The target is a thioredoxin from Cytophagales.

Target sequence: MPKKNPKEIITKGLDAVLVDFRADWCGPCQTMDPIIEEVLDGLGGKIKLLKLNIDKHPQMAQQFAVRSIPHYILFKKGKILWRKGGILPKRELEKALKGFV

Starting binder, a nanobody (both chains are numbered sequentially): QVQLVESGGGSVQAGGSLRLSCAASGTTDLIQIMGWFRQAPGKEREGVAALNVGSGRTYYADSVKGRFTVSLDNAKNTVYLQMNSLKPEDTALYYCAASFFLSANTLAPALYDYWGQGTQVTVSA

Every structure here, and every change in binding, was predicted by computation rather than measured.

### Trial 1: Phe101Gln

Problem. True or false: with Phe101Gln, in the binder's third binding loop (CDR3), the binder is predicted no longer to bind the target as well as the best design so far.

Solution. True; it is predicted to bind far less well, so the starting design stays the best so far. There, the binder's Phe101 lies against target residues Ile9, Val17, Lys48 and Leu50. With Gln101 the prediction settles on no reliable pose, so no new contacts can be read. A likely reason is polarity: glutamine's amide suits this largely nonpolar patch poorly.

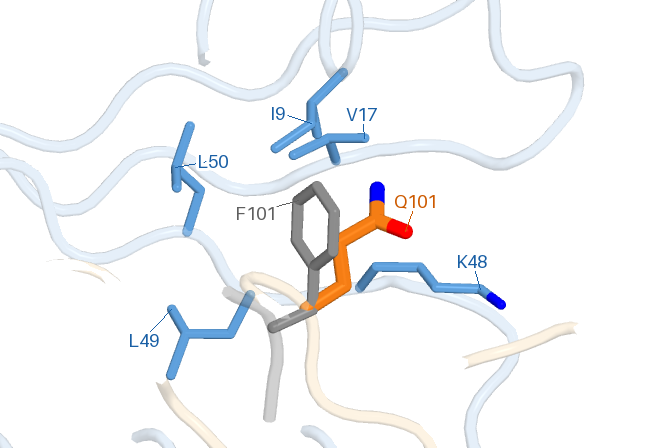
Close-up of Phe101Gln, old side chain gray and new one orange, with target residues Ile9, Val17, Lys48, Leu49 and Leu50 in blue. Each close-up shows one of several predicted models, with close polar atoms joined by dashes; the description keeps to bonds found in a majority of the models.

### Trial 2: Phe101Asn

Problem. If Phe101Asn were adopted at the same CDR3 position, would it be worth keeping for binding purposes?

Solution. No, binding is predicted to decline sharply with it, and the best design so far is unchanged. The binder's Phe101 again gives up its place against the target's Ile9, Val17, Lys48 and Leu50, and the model offers no trustworthy placement for Asn101. Asparagine is both smaller than phenylalanine and polar, which probably leaves the nonpolar target residues poorly covered.

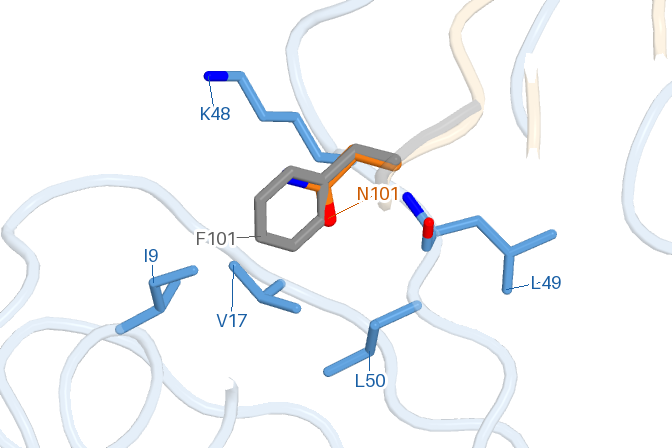
Close-up of Phe101Asn, laid onto the earlier design's pose, with target residues Ile9, Val17, Lys48, Leu49 and Leu50.

### Trial 3: Leu30Glu with Tyr112Trp

Problem. Would ordering Leu30Glu, in the first binding loop (CDR1), together with Tyr112Trp, in CDR3, be expected to give a better binder than the best design so far?

Solution. No, a much worse binder is predicted, and neither replacement is carried forward. The binder's Leu30 rests on the target's Pro6 and His57, while its Tyr112 has no steady contact with the target. The variant yields no dependable pose. A charged glutamate may suit Pro6 badly, but the two replacements came together, so the trial cannot say which one does the harm.

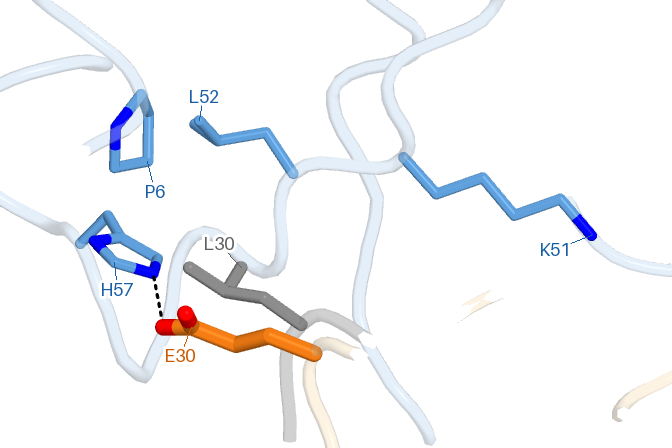
Close-up of Leu30Glu with target residues Pro6, Lys51, Leu52 and His57.

### Trial 4: Leu30Asn

Problem. If the Leu30Asn variant were made, with nothing else altered, would it be expected to lose grip on the target?

Solution. Yes, its grip is predicted to loosen greatly, so leucine stays. The binder's Leu30 touches the target's Pro6 and His57; for Asn30 the model finds no pose worth reading. This replacement stands alone, so the predicted loss belongs to position 30. The likely reason is that a polar amide replaces a nonpolar side chain beside Pro6.

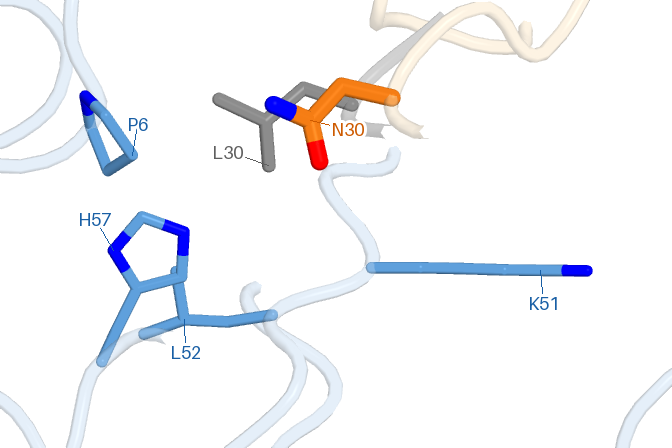
Close-up of Leu30Asn with target residues Pro6, Lys51, Leu52 and His57.

### Trial 5: Leu102Arg with Tyr112Thr

Problem. True or false: with Leu102Arg and Tyr112Thr, both in CDR3, the binder is predicted no longer to bind the target as well as the best design so far.

Solution. True; it is predicted to bind far less well, and both replacements are dropped. The binder's Leu102 lies against the target's Leu49, and the two residues also share a hydrogen bond between their backbones. Tyr112 makes no steady contact. No firm pose emerges for the variant. A charged arginine may be a poor partner for Leu49, though the part played by Thr112 remains unknown.

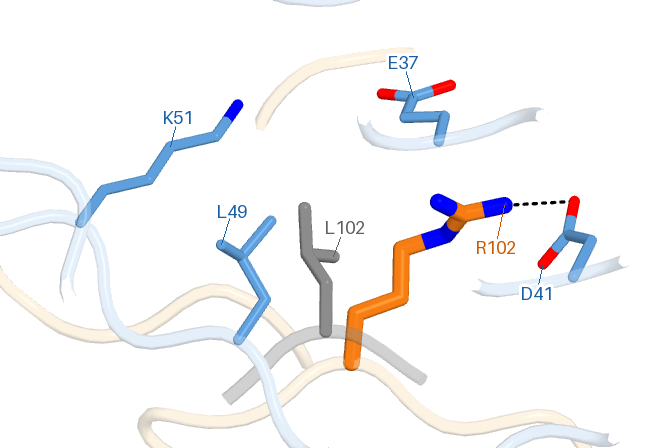
Close-up of Leu102Arg with target residues Glu37, Asp41, Leu49 and Lys51.

### Trial 6: Phe101Tyr with Tyr112Asp

Problem. If Phe101Tyr and Tyr112Asp were adopted together in CDR3, would they be worth keeping for binding purposes?

Solution. No, binding is predicted to decline sharply with them, and the best design so far stands. The binder's Phe101 covers the target's Ile9, Val17, Lys48 and Leu50; Tyr112 has no steady target contact to lose. The variant's pose is too uncertain to interpret. Tyrosine keeps the aromatic ring but adds a polar hydroxyl, which may be unwelcome here. Asp112 could equally be responsible.

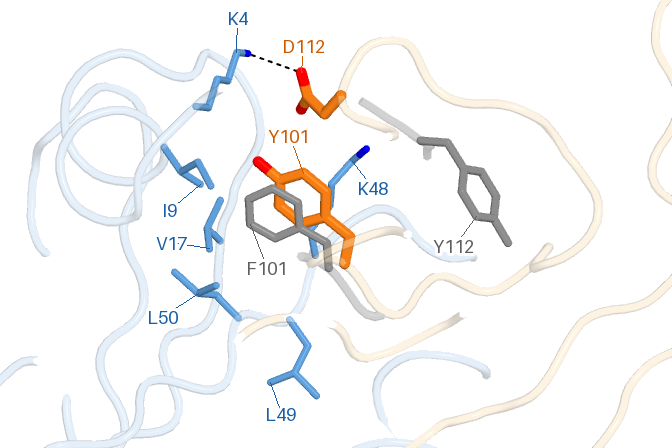
Close-up of Phe101Tyr and Tyr112Asp with target residues Lys4, Ile9, Val17, Lys48, Leu49 and Leu50.

### Trial 7: Ser103Leu

Problem. Would ordering Ser103Leu, in CDR3, be expected to give a better binder than the best design so far?

Solution. No, a much worse binder is predicted, and serine is kept. The binder's Ser103 only grazes the target's Gly45, so little contact is at stake in the old side chain itself. Even so, the model cannot place the leucine variant with any assurance. Leucine is larger than serine, and the added bulk may be hard to accommodate.

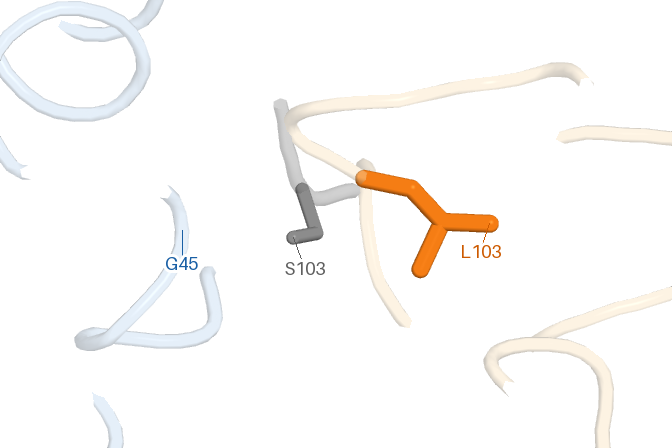
Close-up of Ser103Leu with target residue Gly45.

### Trial 8: Phe101Ile with Ser103Asn

Problem. If the variant carrying Phe101Ile and Ser103Asn in CDR3 were made, would it be expected to lose grip on the target?

Solution. Yes, its grip is predicted to loosen greatly, and neither replacement is kept. The binder's Phe101 touches the target's Ile9, Val17, Lys48 and Leu50, and its Ser103 lightly meets Gly45. The variant has no pose that can be relied on. Isoleucine is nonpolar, so polarity at 101 cannot be the reason; Asn103, bulkier than serine, may contribute, but the pair hides each one's share.

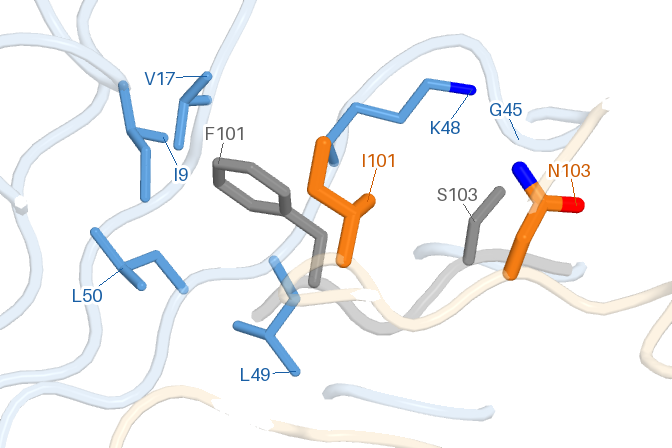
Close-up of Phe101Ile and Ser103Asn with target residues Ile9, Val17, Gly45, Lys48, Leu49 and Leu50.

### Trial 9: Phe101Trp

Problem. True or false: with Phe101Trp, in CDR3, the binder is predicted no longer to bind the target as well as the best design so far.

Solution. True; it is predicted to bind far less well, so phenylalanine remains. The binder's Phe101 has its contacts with the target's Ile9, Val17, Lys48 and Leu50, whereas Trp101 brings no pose the model is sure of. Tryptophan is aromatic too, so aromatic character alone does not satisfy this position. Its greater size is the likelier difficulty.

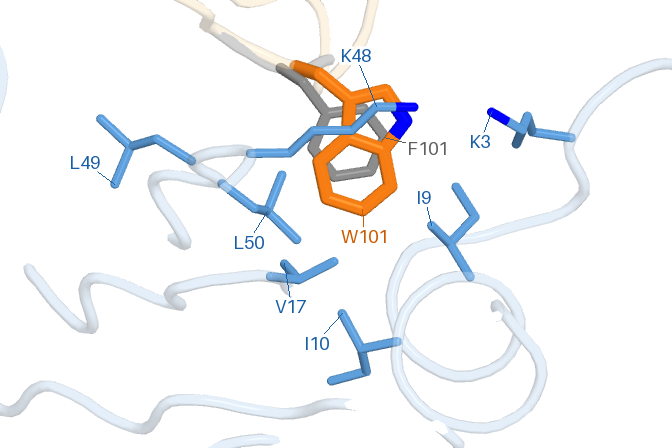
Close-up of Phe101Trp with target residues Lys3, Ile9, Ile10, Val17, Lys48, Leu49 and Leu50.

### Trial 10: Phe100Ile with Phe101Leu

Problem. If Phe100Ile and Phe101Leu were adopted together in CDR3, would they be worth keeping for binding purposes?

Solution. Yes, binding is predicted to improve with them, and both are carried forward. The binder's Phe100 only skims the target's Lys4, Leu49 and Leu50; Ile100 sits firmly against Asn5, Pro6, Ile9 and Leu50. Leu101 keeps the contacts with Ile9, Lys48 and Leu50 but loses Val17. Elsewhere, the binder's Gln32 gains a hydrogen bond to the backbone of target Leu49, its Arg57 a salt bridge with target Asp41, and its Ser103 a contact with target Lys48. The fuller nonpolar contact at 100 probably helps, but the pair cannot be separated.

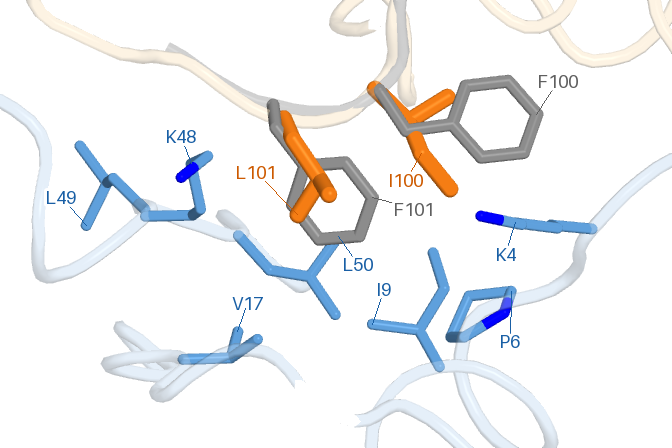
Close-up of Phe100Ile and Phe101Leu with target residues Lys4, Pro6, Ile9, Val17, Lys48, Leu49 and Leu50.

### Trial 11: Leu30Thr with Leu101Ile

Problem. Would ordering Leu30Thr, in CDR1, and Leu101Ile, in CDR3, be expected to give a better binder than the best design so far?

Solution. No, a much worse binder is predicted, and both leucines stay. The binder's Leu30 meets the target's Pro6 and His57, and its Leu101 meets Ile9, Lys48 and Leu50. The variant gives no settled pose. Threonine is smaller and more polar than leucine, which may weaken the contact with Pro6, but Ile101 may matter as well.

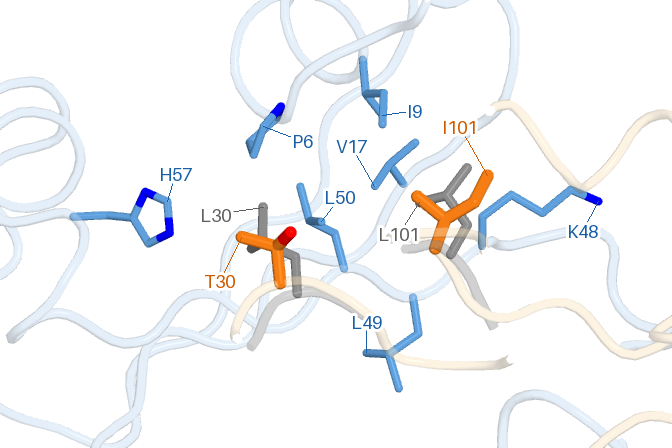
Close-up of Leu30Thr and Leu101Ile with target residues Pro6, Ile9, Val17, Lys48, Leu49, Leu50 and His57.

### Trial 12: Asp29Asn

Problem. If the Asp29Asn variant were made, changing one CDR1 residue, would it be expected to lose grip on the target?

Solution. Yes, its grip is predicted to loosen greatly, and aspartate is retained. The binder's Asp29 lies against the target's Lys56, while Asn29 makes only slight contact with it. Charge offers a likely reason: aspartate is negative and lysine positive, and asparagine, though similar in size, is neutral.

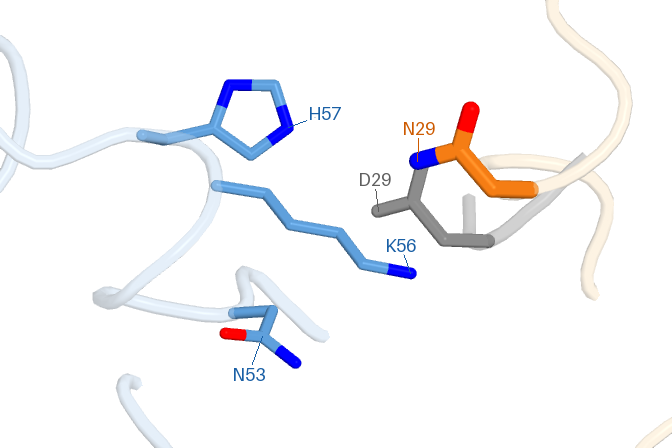
Close-up of Asp29Asn with target residues Asn53, Lys56 and His57.

### Trial 13: Ile100Met with Ala104Arg

Problem. True or false: with Ile100Met and Ala104Arg, both in CDR3, the binder is predicted no longer to bind the target as well as the best design so far.

Solution. True; it is predicted to bind less well, and neither replacement is kept. The binder's Ile100 touches the target's Asn5, Pro6, Ile9 and Leu50, but Met100 keeps only Ile9. Arg104 makes fuller contact than Ala104 with Asp41, Gly44 and Gly45. Against that, the binder loses Gln32's hydrogen bond to the backbone of Leu49, Arg57's salt bridge with Asp41 and Leu102's contact with Glu37. Possibly the new arginine competes with Arg57 for Asp41; the blame cannot be divided.

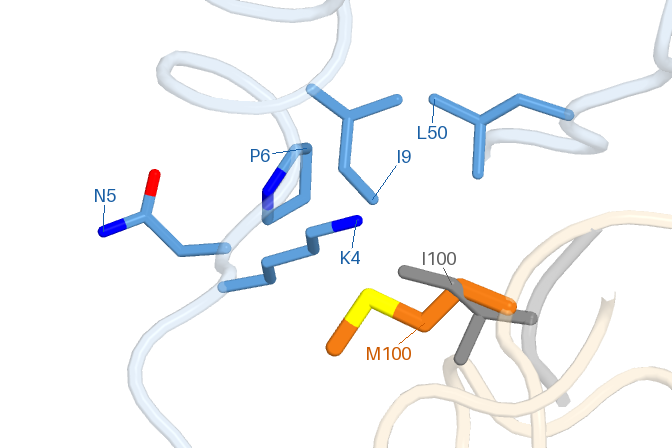
Close-up of Ile100Met with target residues Lys4, Asn5, Pro6, Ile9 and Leu50.

### Trial 14: Gln32Ser with Ile33Leu

Problem. If Gln32Ser and Ile33Leu were adopted together in CDR1, would they be worth keeping for binding purposes?

Solution. Yes, binding is predicted to improve greatly with them, and both are carried forward. The contacts do not explain why. The binder's Gln32 touches the target's Lys51 and hydrogen-bonds to the backbone of Leu49; Ser32 has no steady contact. Position 33 has none before or after. Elsewhere, the binder's Ile100 gains target Lys4 and loses target Leu50. The benefit may be indirect, and it belongs to the pair.

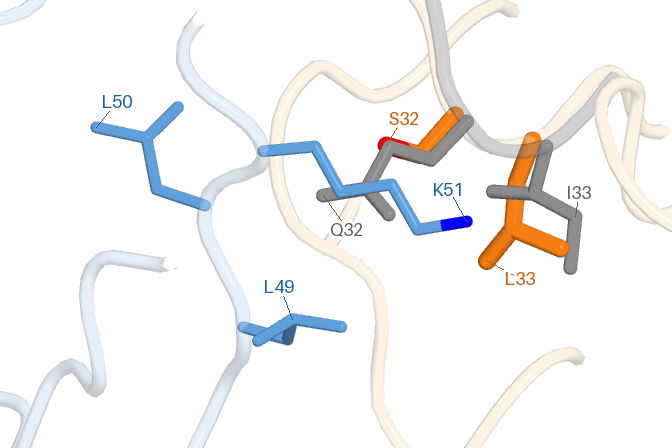
Close-up of Gln32Ser and Ile33Leu with target residues Leu49, Leu50 and Lys51.

### Trial 15: Ser103Thr with Asn105Arg

Problem. Would ordering Ser103Thr and Asn105Arg, both in CDR3, be expected to give a better binder than the best design so far?

Solution. No, a much worse binder is predicted, and both are dropped. Thr103 keeps the binder's contact with the target's Lys48. Asn105 grazes Gly44 and Gly45, and Arg105 grazes only Gly44. Elsewhere, the binder's Trp115 gains target Met1, while its Leu111 loses target Lys48. These shifts look too modest to account for so large a decline.

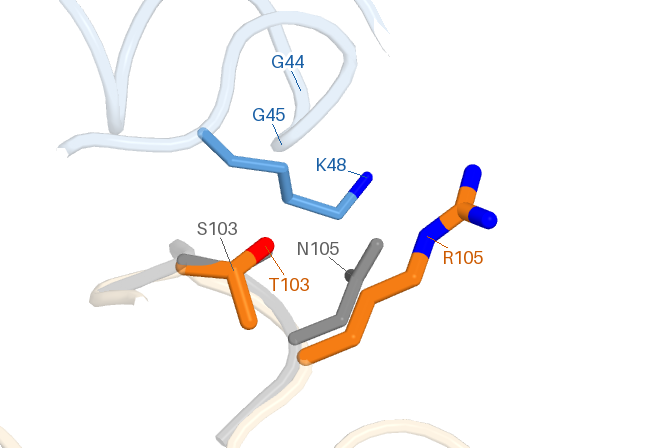
Close-up of Ser103Thr and Asn105Arg with target residues Gly44, Gly45 and Lys48.

### Trial 16: Asp113Gly

Problem. If the Asp113Gly variant were made, in CDR3, would it be expected to lose grip on the target?

Solution. No, its grip is predicted to tighten, and glycine is carried forward. The binder's Asp113 touches the target's Lys4 and forms a salt bridge with it; Gly113 merely brushes Lys3 and Lys4. Meanwhile the binder's Ile100 gains contacts with target residues Lys3, Pro6 and Leu50, although Ser103 loses Lys48. Perhaps Ile100's added contacts more than repay the lost salt bridge.

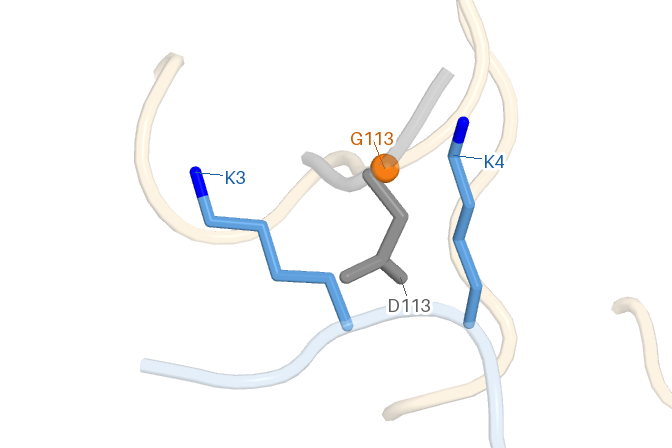
Close-up of Asp113Gly with target residues Lys3 and Lys4.

### Trial 17: Asp29Glu

Problem. True or false: with Asp29Glu, in CDR1, the binder is predicted no longer to bind the target as well as the best design so far.

Solution. False; it is predicted to bind about as well, though with no gain to justify a change, so aspartate stays. The binder's Asp29 touches the target's Lys56 and hydrogen-bonds to His57, and Glu29 does both. The shared negative charge probably explains the match, in keeping with the poor prediction for neutral Asn29.

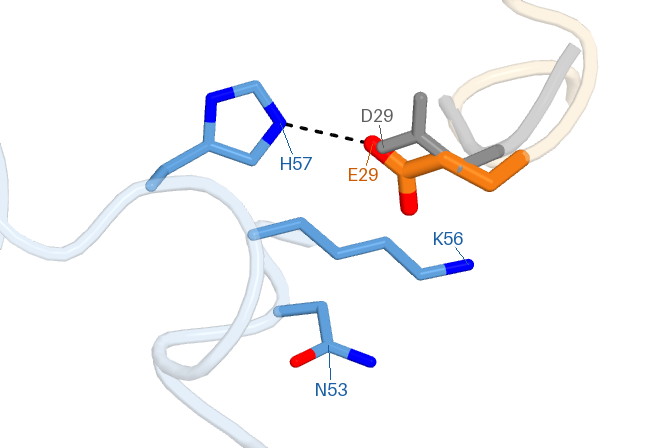
Close-up of Asp29Glu with target residues Asn53, Lys56 and His57.

### Trial 18: Leu30Tyr with Leu111Phe

Problem. If Leu30Tyr, in CDR1, and Leu111Phe, in CDR3, were adopted together, would they be worth keeping for binding purposes?

Solution. No, binding is predicted to decline sharply with them, and both leucines remain. The contacts give no reason. Tyr30 still meets the target's Pro6 and His57 and even adds a hydrogen bond to His57, while Phe111 still meets Lys48. Both new side chains are larger and aromatic, which may cause strain that a contact list does not show.

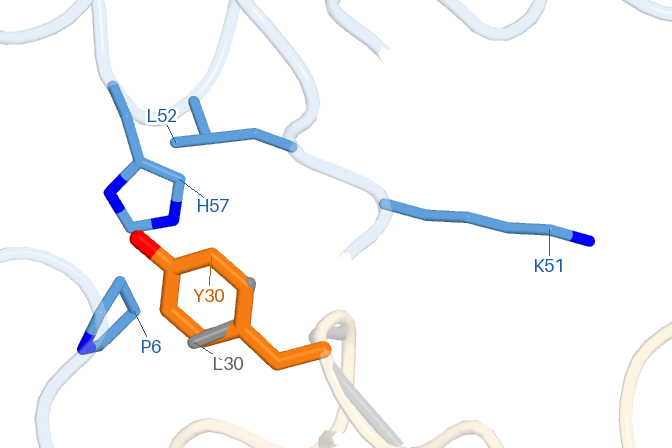
Close-up of Leu30Tyr with target residues Pro6, Lys51, Leu52 and His57.

### Trial 19: Ile100Phe

Problem. Would ordering Ile100Phe, in CDR3, be expected to give a better binder than the best design so far?

Solution. No, a roughly equivalent binder is predicted, so isoleucine stays. The binder's Ile100 touches the target's Lys3, Lys4, Pro6, Ile9 and Leu50, whereas Phe100 keeps only Lys4. The binder's Leu101 also loses target Ile9. In return, its Tyr114 gains a hydrogen bond to the backbone of target Lys4, which may offset part of the loss.

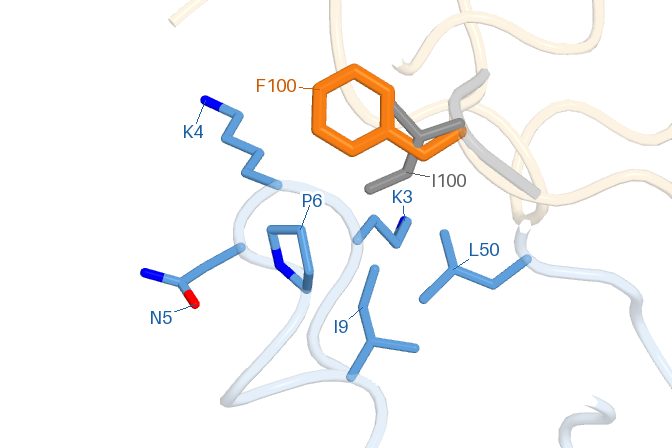
Close-up of Ile100Phe with target residues Lys3, Lys4, Asn5, Pro6, Ile9 and Leu50.

### The overall best

The best design overall carries Gln32Ser, Ile33Leu, Phe100Ile, Phe101Leu and Asp113Gly, and is predicted to bind far better than the start.

Final sequence: QVQLVESGGGSVQAGGSLRLSCAASGTTDLISLMGWFRQAPGKEREGVAALNVGSGRTYYADSVKGRFTVSLDNAKNTVYLQMNSLKPEDTALYYCAASILLSANTLAPALYGYWGQGTQVTVSA

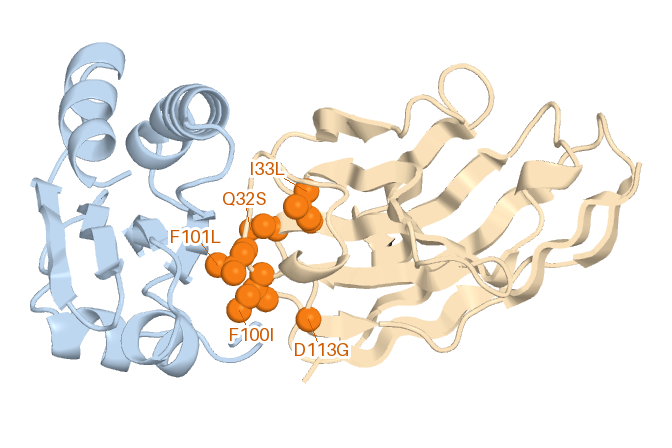
The whole final complex, target pale blue and binder pale orange, with the side chains that differ from the start as orange spheres.

### What this target wants from a binder

The predictions favor a nonpolar CDR3 centered on positions 100 to 102. Leucine at 101 suits target residues Ile9, Lys48 and Leu50, though it was tried only alongside Ile100. Glutamine, asparagine and tryptophan each fail there alone; tyrosine and isoleucine fail only in company. At 100, isoleucine makes the broadest contact, yet phenylalanine is predicted to do about as well. Leucine at 102 is worth keeping beside target Leu49, with arginine a doubtful choice.

In CDR1, position 30 favors leucine against target Pro6 and His57. Asparagine fails alone, and glutamate, threonine and tyrosine fail in pairs. Position 29 needs a negative charge near target Lys56: aspartate or glutamate, not asparagine.

Position 103 favors small serine; leucine fails there alone, asparagine and threonine in pairs. Glycine at 113 is preferred even at the cost of a salt bridge, a reminder that one more charged contact need not mean stronger predicted binding. Ser32 and Leu33 are favored as a pair, for reasons the contacts leave open.